Biochemist: The target is an IrrE N-terminal-like domain-containing protein from Nitrospirota, possibly just one domain of it: MVRIPNKVILPFGYHIMIRQVTDSEMDRQDSNADGIWDNEAKTIYIRKRLPVTRRRYILAHELGHAWLDWQHRYLDDGKARS

The starting binder is an antibody Fv: VH: QVQLQESGPGLVKPSETLSLTCTVSGFPVTSANQHWVRQAPGKGLEWLGVINKEGRTTYNTPFTSRLTISVDTSKNQFSLKLSSVTAADTAVYYCARLHIFSLDHWGQGTLVTVSS VL: EIVLTQSPDFQSVTPKEKVTITCRASQSVSFMLHWYQQKPDQSPKLLIKHATTLLSGIPSRFSGSGSGTDFTLTINSLEAEDAATYYCQQGKSWPPTFGQGTKLEIK

Co-folded model of the target and the binder:
Amino acid sequence: MVRIPNKVILPFGYHIMIRQVTDSEMDRQDSNADGIWDNEAKTIYIRKRLPVTRRRYILAHELGHAWLDWQHRYLDDGKARS
Amino acid sequence: QVQLQESGPGLVKPSETLSLTCTVSGFPVTSANQHWVRQAPGKGLEWLGVINKEGRTTYNTPFTSRLTISVDTSKNQFSLKLSSVTAADTAVYYCARLHIFSLDHWGQGTLVTVSS
Amino acid sequence: EIVLTQSPDFQSVTPKEKVTITCRASQSVSFMLHWYQQKPDQSPKLLIKHATTLLSGIPSRFSGSGSGTDFTLTINSLEAEDAATYYCQQGKSWPPTFGQGTKLEIK
């Protein structure tokens, strides 16, 4: 069974950290959130008391935000026309 | 550009209610948890309380009987009322935004003096 | 509640030297430790969040380290503009609490 990783790495040295947090820690930020993407720290926070399948879903969702930030930093779609 | 700005009377008489408003710009007041912190002259920082995105409040224990924090979404503001003030409540009062587990933006602060 | 004890309370420092400020928590705060700079007559300014993450626009001479109960703020080459009071703050447990502060002055 694949565990929730502590890090995901994208090209060009883009490191994504993954931290699992308690319900009380997350609730002080947002009681309605199961996951958060911190773009400045490049860190994903996930409620650790969720079932592993739910935590994987949340991770995939938050990685979508990280991937968009990576694209804005390192991709220029205008090059595809030249 | 995220900005917070405190406003209200700078002088309050003992036993009366201190009332301050924080005007928020650059983000909706309901999009983050909004905090009040104070600093007595020459002293350190003291956390007072928070109103969360859902409008629920949590107050620091010494203030639970005297402190009210509220939000006005139509004006993009949140407010502090501290009743039954004494000279010990003389301080600079700051409003601040919690964003991703830290207080990332603060107002400039407003001095409130409790004096007869 | 969690008590944060900073050391030293005050330090007079020569420009260009390395400065180290410590913060000790009475119980573990994990990574939920933040550092603020406050210059005279100004509001606190967040420098470092989550023990080690430097905020955008903060000079790279600032760094943070530690986890759990022992944390350090380091200024690798002090500039005159760094004269200020520095506070640690924990966000792990309710209520949030601040250290007593460390005042840095320039010699």
């Amino acid at each position: 069974m694949v565990r929730i990783p502590n890090k995901v790495i994208l090209p060009f040295g883009y490191h994504i950290m993954i931290r699992q947090v308690t319900d009380s820690e997350m609730d002080r930020q947002d009681s309605n959130a199961d996951g958060i993407w911190d773009n400045e720290a490049k860190t994903i926070y996930i409620r650790k008391r969720l079932p592993v399948t739910r935590r994987r879903y949340i991770l995939a969702h938050e990685l979508g935000h990280a991937w968009l930030d990576w694209q804005h930093r390192y991709l220029d779609d205008g090059k595809a026309r030249s | 550009q995220v900005q917070l700005q405190e406003s209200g009377p700078g002088l309050v008489k003992p036993s009366e209610t201190l009332s301050l408003t924080c005007t928020v710009s650059g983000f909706p007041v309901t999009s983050a948890n909004q905090h009040w912190v104070r600093q007595a002259p020459g002293k350190g920082l003291e956390w007072l309380g928070v109103i969360n995105k859902e409008g629920r409040t949590t107050y620091n224990t010494p203030f639970t009987s005297r402190l009210t924090i509220s939000v006005d979404t139509s004006k993009n503001q949140f407010s502090l009322k501290l009743s039954s003030v004494t000279a010990a409540d003389t301080a600079v009062y700051y409003c601040a935004r919690l964003h991703i587990f830290s207080l990332d933006h603060w107002g400039q602060g407003t001095l409130v003096t409790v004096s007869s | 509640e969690i008590v944060l004890t900073q050391s030293p309370d005050f330090q007079s420092v020569t420009p260009k030297e390395k400065v180290t400020i410590t913060c000790r928590a009475s119980q573990s705060v994990s990574f939920m430790l933040h550092w603020y700079q406050q210059k005279p007559d100004q509001s606190p300014k967040l420098l470092i969040k989550h023990a080690t993450t430097l905020l955008s626009g903060i000079p790279s001479r600032f760094s943070g380290s530690g986890s759990g109960t022992d944390f350090t703020l380091t200024i690798n080459s002090l500039e005159a503009e760094d004269a200020a009071t520095y506070y640690c703050q924990q966000g792990k447990s309710w209520p949030p609490t601040f250290g007593q502060g460390t005042k840095l002055e320039i010699k």

How does it sit?

Structural biologist: The structures and the direction of every binding change come from computation, with no measurement to confirm them. Numbering runs sequentially along each chain; binder residues carry VH or VL, and the rest are the target's.

The Fv covers the helix from E25 to Q29 and nearby strands and loops. VH F101 lies against M26, Q29 and Y45, and VH I100 against I36 and D38. Lysines meet the target's acids: VH K53 pairs with D30, VL K92 with E25, and framework VL K49 with D38 and E40. This design is our initial reference, and each mutant is built on the reference of the moment.

Biochemist: What does VH F101L + VL L55I do? The phenylalanine has those helix and Y45 contacts, while the leucine grazes E40.

Structural biologist: Computed binding goes down sharply. VH L101 keeps Q29 and Y45 but loses M26, and VL I55 still only grazes E40. The smaller side chain at VH 101 probably leaves its site underfilled.

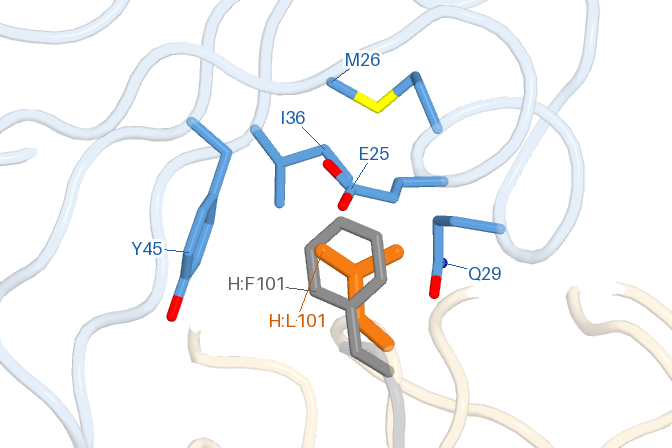
VH F101L near E25, M26, Q29 and Y45, with the old side chain gray, the new one orange and target residues blue. Dashes in these pictures mark polar contacts in a single prediction; some don't hold up in repeat predictions, and the text doesn't count them.

Biochemist: And VL M32Y + VL W94S? The methionine rests on E25, the tryptophan on R28.

Structural biologist: This mutant ranks higher and becomes the reference. VL Y32 stays against E25 and adds a hydrogen bond to it, while VL S94 hardly reaches R28. The new bond may outweigh the lost packing, though the two effects aren't separated.

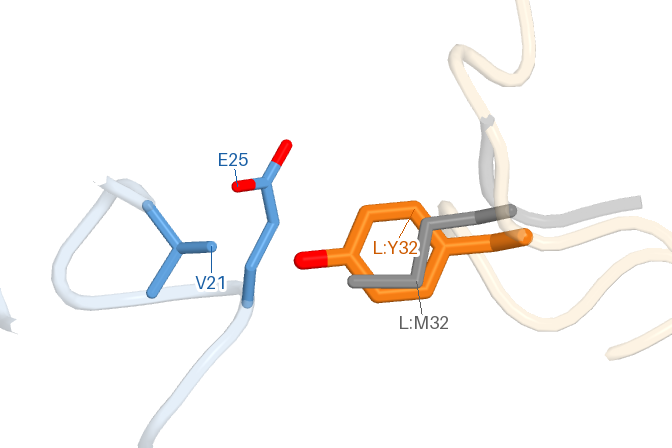
VL M32Y beside target V21 and E25.

Biochemist: VH E54 hydrogen-bonds to S31 and N32, close to the like-charged D30, and VL L55 skims E40. What about VH E54S + VL L55Y?

Structural biologist: The pair is predicted to weaken binding. VH S54 has no stable partner, and VL Y55 leans on E40. Either the lost hydrogen bonds or the added bulk could be responsible.

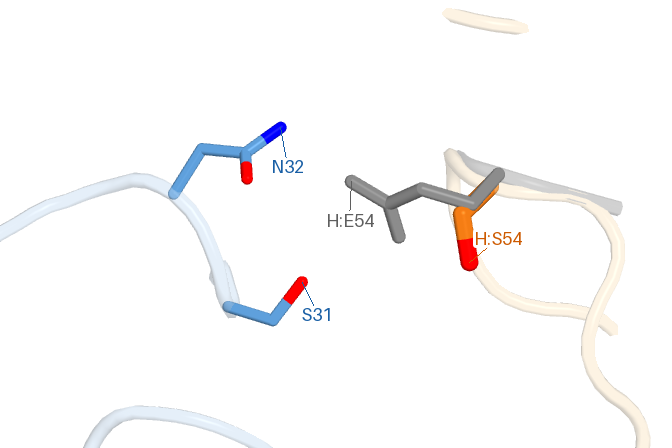
VH E54S beside target S31 and N32.

Biochemist: How does VH L98W + VL Y32R fare? The leucine touches Q29, and the tyrosine bonds to E25.

Structural biologist: It is far inferior by the score. The Fv cannot be placed reliably, so contacts offer no explanation. Arginine might seem to suit E25, but either large side chain could be hard to accommodate.

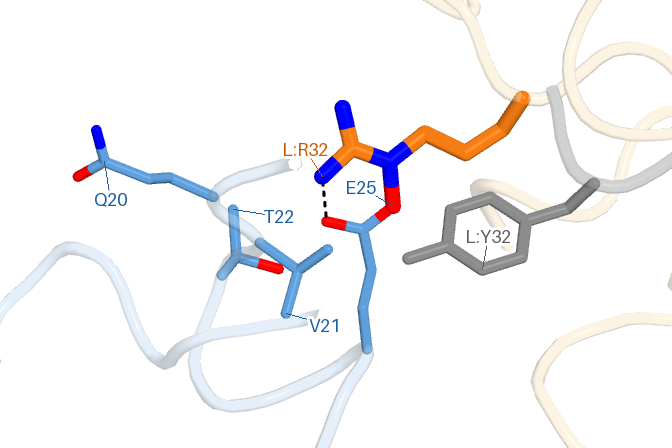
VL Y32R with target Q20, V21, T22 and E25.

Biochemist: What about VH F101W alone, where the ring meets M26, Q29 and Y45?

Structural biologist: That is predicted to strengthen binding, and it joins the reference. Tryptophan keeps those contacts and the backbone bond to Q29, while also lying against E25 and hydrogen-bonding to its backbone. The indole probably fills the site better, and it offers an NH donor that phenylalanine lacks.

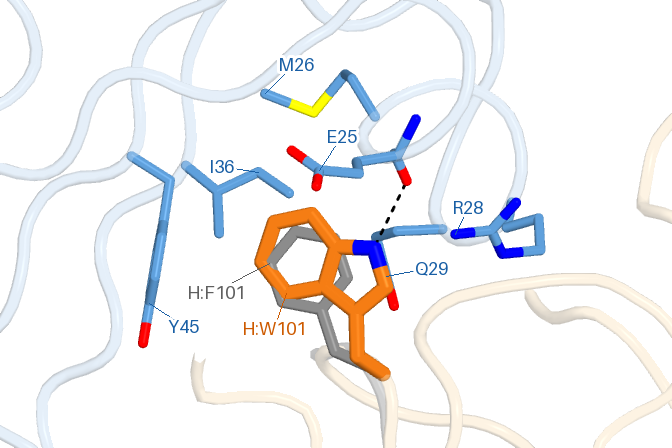
VH F101W among target E25, M26, Q29 and Y45.

Biochemist: VL T53 sits against E40 and A41. What happens with VL T53G?

Structural biologist: Computed binding drops steeply. Glycine makes no lasting contact, and the backbone bond from VL S56 to E40 disappears too. Extra packing elsewhere doesn't compensate, suggesting that threonine steadies this binder loop against the target.

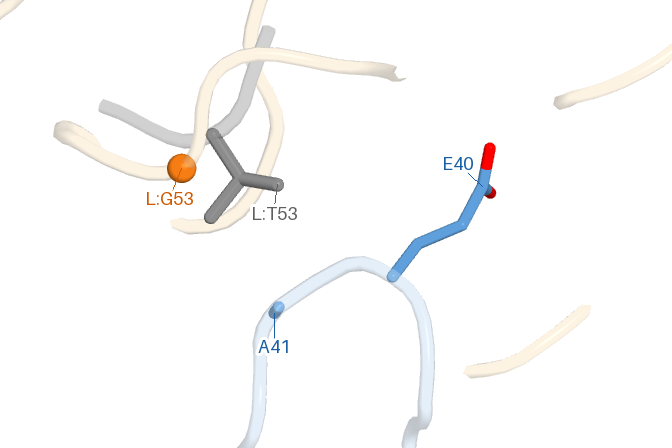
VL T53G beside target E40 and A41.

Biochemist: And VH I100R? The isoleucine touches D38, with its backbone bonded to Q29.

Structural biologist: It ranks lower. Arginine keeps both contacts, touches I36 and bonds to the W37 backbone, but forms no salt bridge with D38, and VH W101 loses its packing against E25. Partly burying an unpaired charge may cost more than the new contacts return.

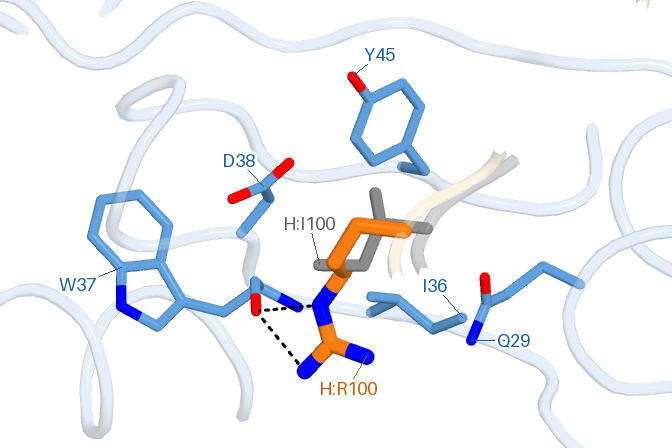
VH I100R with target Q29, I36, W37 and D38.

Biochemist: VH N33 bonds to the R28 backbone, and VH W101 spans the helix and Y45. What of VH N33L + VH W101L?

Structural biologist: The combination is predicted to be strongly deleterious, and no dependable binding arrangement emerges. Leucine supplies neither side-chain hydrogen bond nor the broad ring, which plausibly matters, but the blame can't be divided.

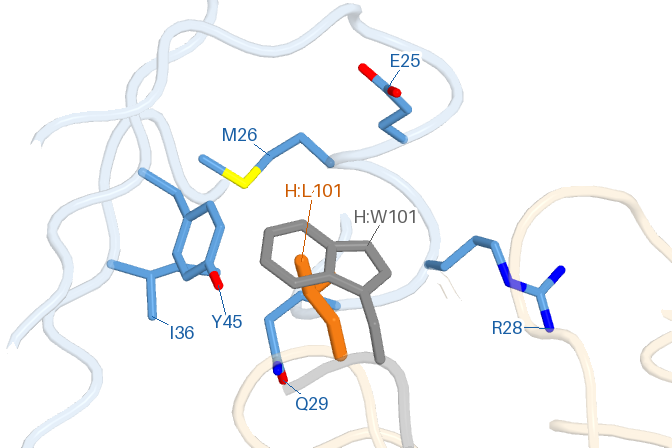
VH W101L with target E25, M26, Q29 and Y45.

Biochemist: What does VL S56R do, given the serine's backbone bond to E40?

Structural biologist: It is predicted to be neutral, so the reference stands. The bond persists, presumably because it needs no particular side chain, and arginine adds no salt bridge.

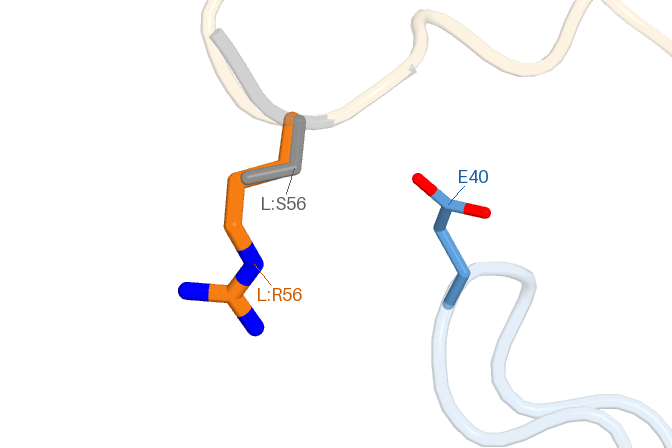
VL S56R beside target E40.

Biochemist: Take VL F31Y + VL K92Y. The phenylalanine lies on R19 and Y45, while the lysine pairs with E25 and bonds through its backbone to R28.

Structural biologist: That mutant ranks much lower. VL Y31 only brushes the target, VL Y92 keeps the R28 bond but loses E25, and VL G91 loses its own bond to R28. Looser packing and the missing salt bridge may both contribute.

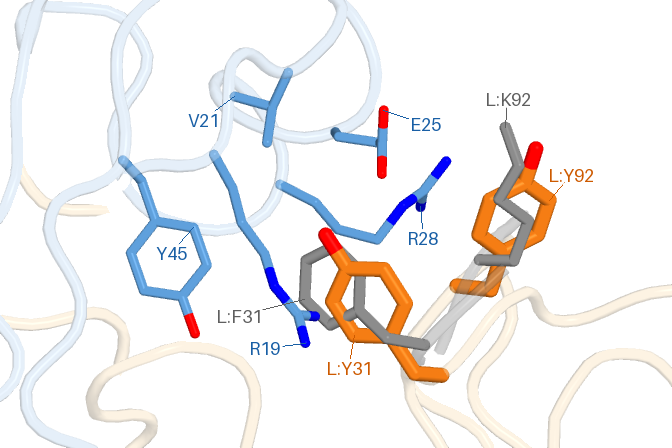
VL F31Y + VL K92Y with target R19, E25, R28 and Y45.

Biochemist: And VL Y32E + VL T53N, changing the tyrosine on E25 and the threonine on E40 and A41?

Structural biologist: Predicted binding weakens greatly, and the modelled complex is too uncertain to read. A glutamate facing E25 would be expected to repel it, although the asparagine may share the cost.

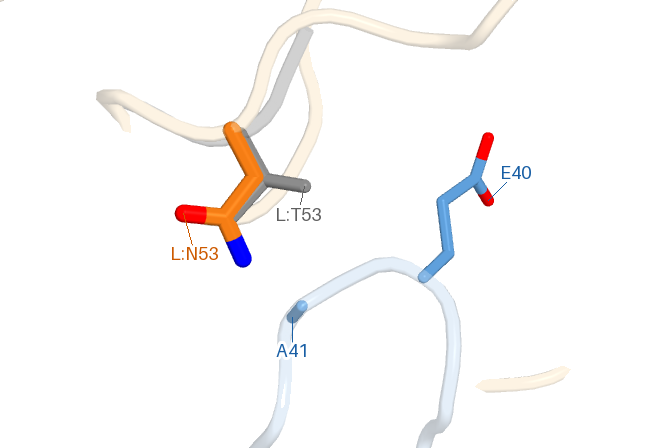
VL T53N, laid onto the earlier design's pose, near target E40 and A41.

Biochemist: VH W101F + VL Y32M restores two starting residues where the current side chains hydrogen-bond to E25. How does it compare?

Structural biologist: It is inferior by the score. Both replacements still touch E25, but neither bonds to it. That fits the earlier gain from tryptophan alone, without establishing what the tyrosine contributes.

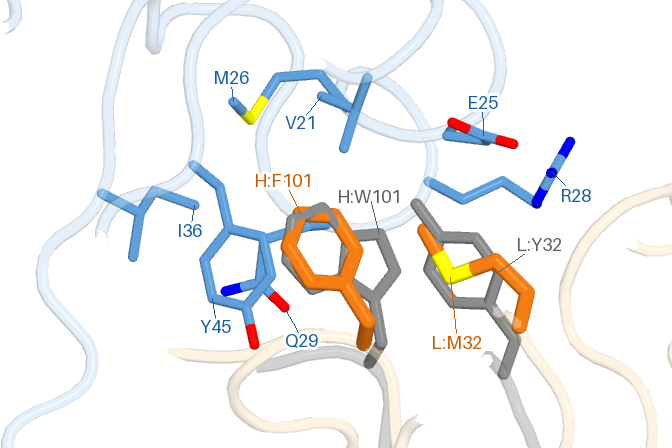
VH W101F + VL Y32M with target E25, M26, Q29 and Y45.

Biochemist: What about VL L55I by itself, at that glancing contact with E40?

Structural biologist: Computed binding hardly moves, and the mutation isn't kept. Isoleucine is just as peripheral. This points to VH F101L as the source of the large loss when the two came together, albeit in a different background.

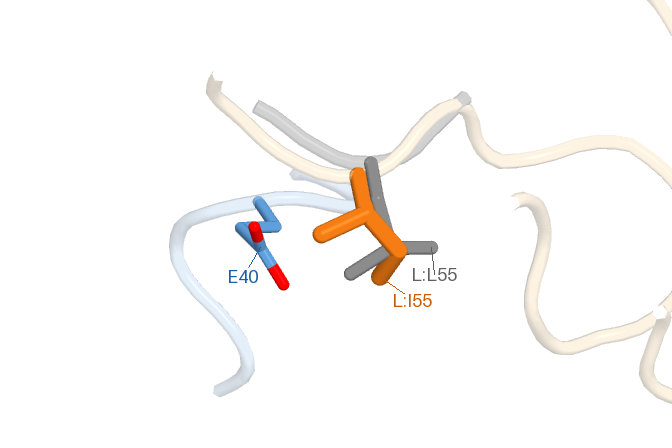
VL L55I beside target E40.

Biochemist: And VH E54G + VL S93E? The glutamate bonds to S31 and N32, while the serine scarcely meets R28.

Structural biologist: It ranks about level, leaving the reference unchanged. Glycine gives up those bonds, VL E93 forms no salt bridge with R28, and VL L55 settles against E40. Relief of repulsion from D30 may offset the loss. Those bonds alone therefore seem unlikely to explain the VH E54S + VL L55Y result.

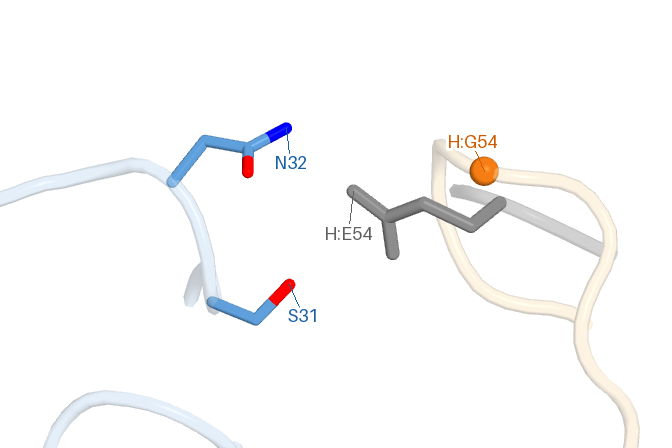
VH E54G beside target S31 and N32.

Biochemist: VH H99 lightly touches Q29, and VL T53 rests on E40 and A41. What comes of VH H99T + VL T53K?

Structural biologist: Computed binding goes down a long way, with no trustworthy placement on the target. Lysine may fit poorly despite the nearby acids, or the histidine may support its own loop's shape. Both ideas are conjecture.

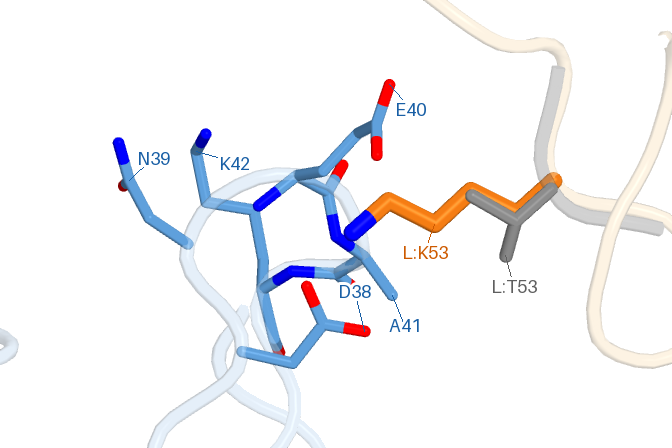
VL T53K, laid onto the earlier design's pose, near target D38, E40, A41 and K42.

Biochemist: How about VH E54D + VL G91S? The glutamate bonds to S31 and N32 near D30, and the glycine's backbone bonds to R28.

Structural biologist: The pair is predicted to be beneficial and enters the reference. VH D54 keeps the S31 bond, loses N32 and no longer sits close to D30, while VL S91 preserves the R28 bond. The shorter acid may ease repulsion, or serine may stiffen its loop; neither is tested alone.

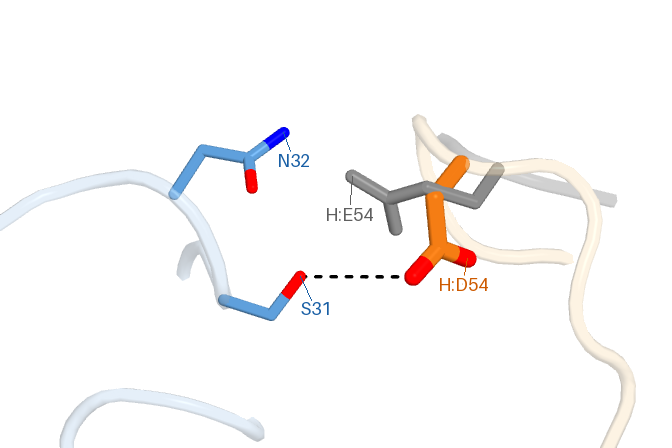
VH E54D beside target S31 and N32.

Biochemist: What does VL T53N + VL K92Y do to the threonine's contacts with E40 and A41, and the lysine's with E25 and R28?

Structural biologist: The mutant ranks lower. VL N53 holds only A41, and VL Y92 keeps the R28 bond and touches E25 without a salt bridge. VH D54 also loses S31. Both mutants containing VL K92Y fall behind, consistent with a role for the positive charge, though each has another mutation.

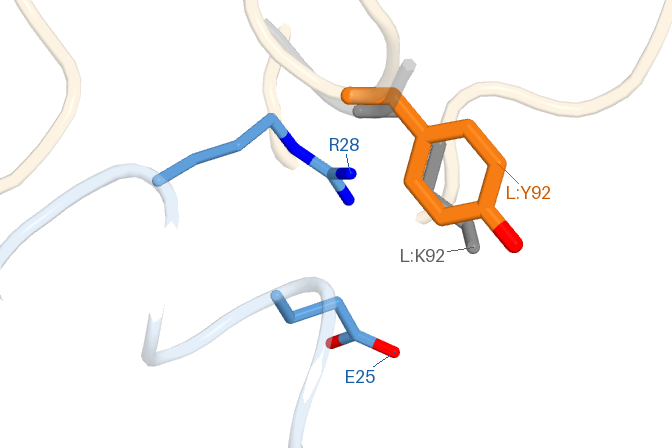
VL K92Y beside target E25 and R28.

Biochemist: And VL L54D + VL L55Q, where both leucines merely brush E40?

Structural biologist: Predicted binding is essentially unchanged, and neither is retained. VL Q55 gains a hydrogen bond to E40, while VL D54 makes no consistent contact. A bond at the interface's edge may do little more than replace one to water.

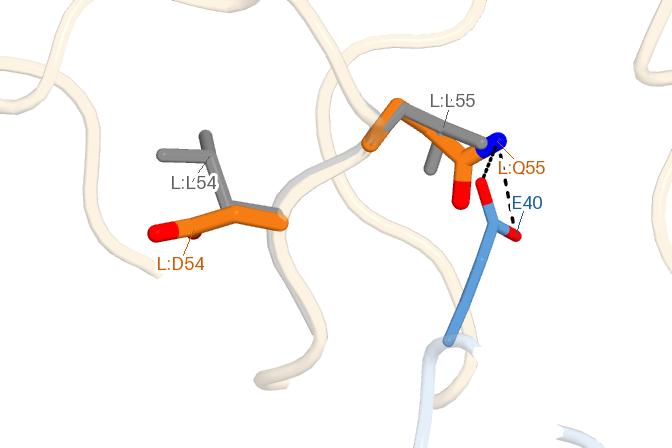
VL L54D + VL L55Q beside target E40.

Biochemist: Which design ranks highest overall?

Structural biologist: The one carrying VH E54D + VH F101W + VL M32Y + VL G91S + VL W94S. It ranks far above the start, and its interface is predicted with confidence: VH: QVQLQESGPGLVKPSETLSLTCTVSGFPVTSANQHWVRQAPGKGLEWLGVINKDGRTTYNTPFTSRLTISVDTSKNQFSLKLSSVTAADTAVYYCARLHIWSLDHWGQGTLVTVSS VL: EIVLTQSPDFQSVTPKEKVTITCRASQSVSFYLHWYQQKPDQSPKLLIKHATTLLSGIPSRFSGSGSGTDFTLTINSLEAEDAATYYCQQSKSSPPTFGQGTKLEIK

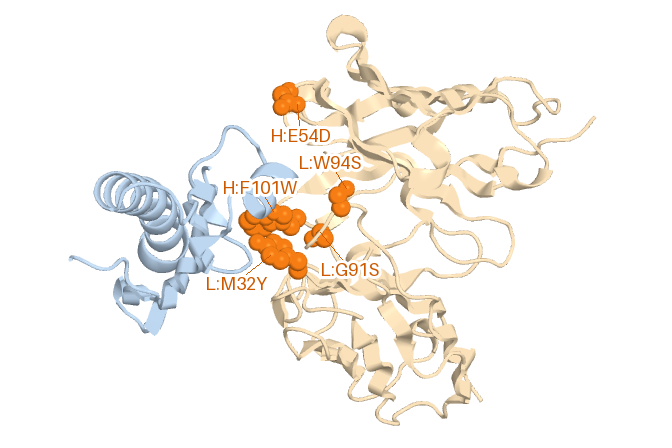
The whole final complex, with the target pale blue, the binder pale orange and side chains that differ from the start as orange spheres.

Biochemist: So what does this target want from a binder?

Structural biologist: The predictions favor a large aromatic with a hydrogen-bond donor at VH 101, between the helix and Y45. Single mutations also support threonine over glycine at VL 53, against E40 and A41, and isoleucine over arginine at VH 100. Paired mutations suggest, less firmly, tyrosine at VL 32 and lysine at VL 92 for E25, phenylalanine at VL 31 for R19 and Y45, asparagine at VH 33 for the helix backbone, and aspartate at VH 54 together with serine at VL 91. The salt bridges from VH K53 and VL K49 persist in the final model, though neither position is varied.

VL 54 to 56 tolerate several substitutions without a computed gain. The predictions argue against shrinking VH 101, stripping the side chain from VL 53 and, probably, facing E25 with an acid. Although this surface is acidic, no added arginine or lysine comes with a higher rank, so they favor keeping the existing charge pairs and fitting closely around the helix.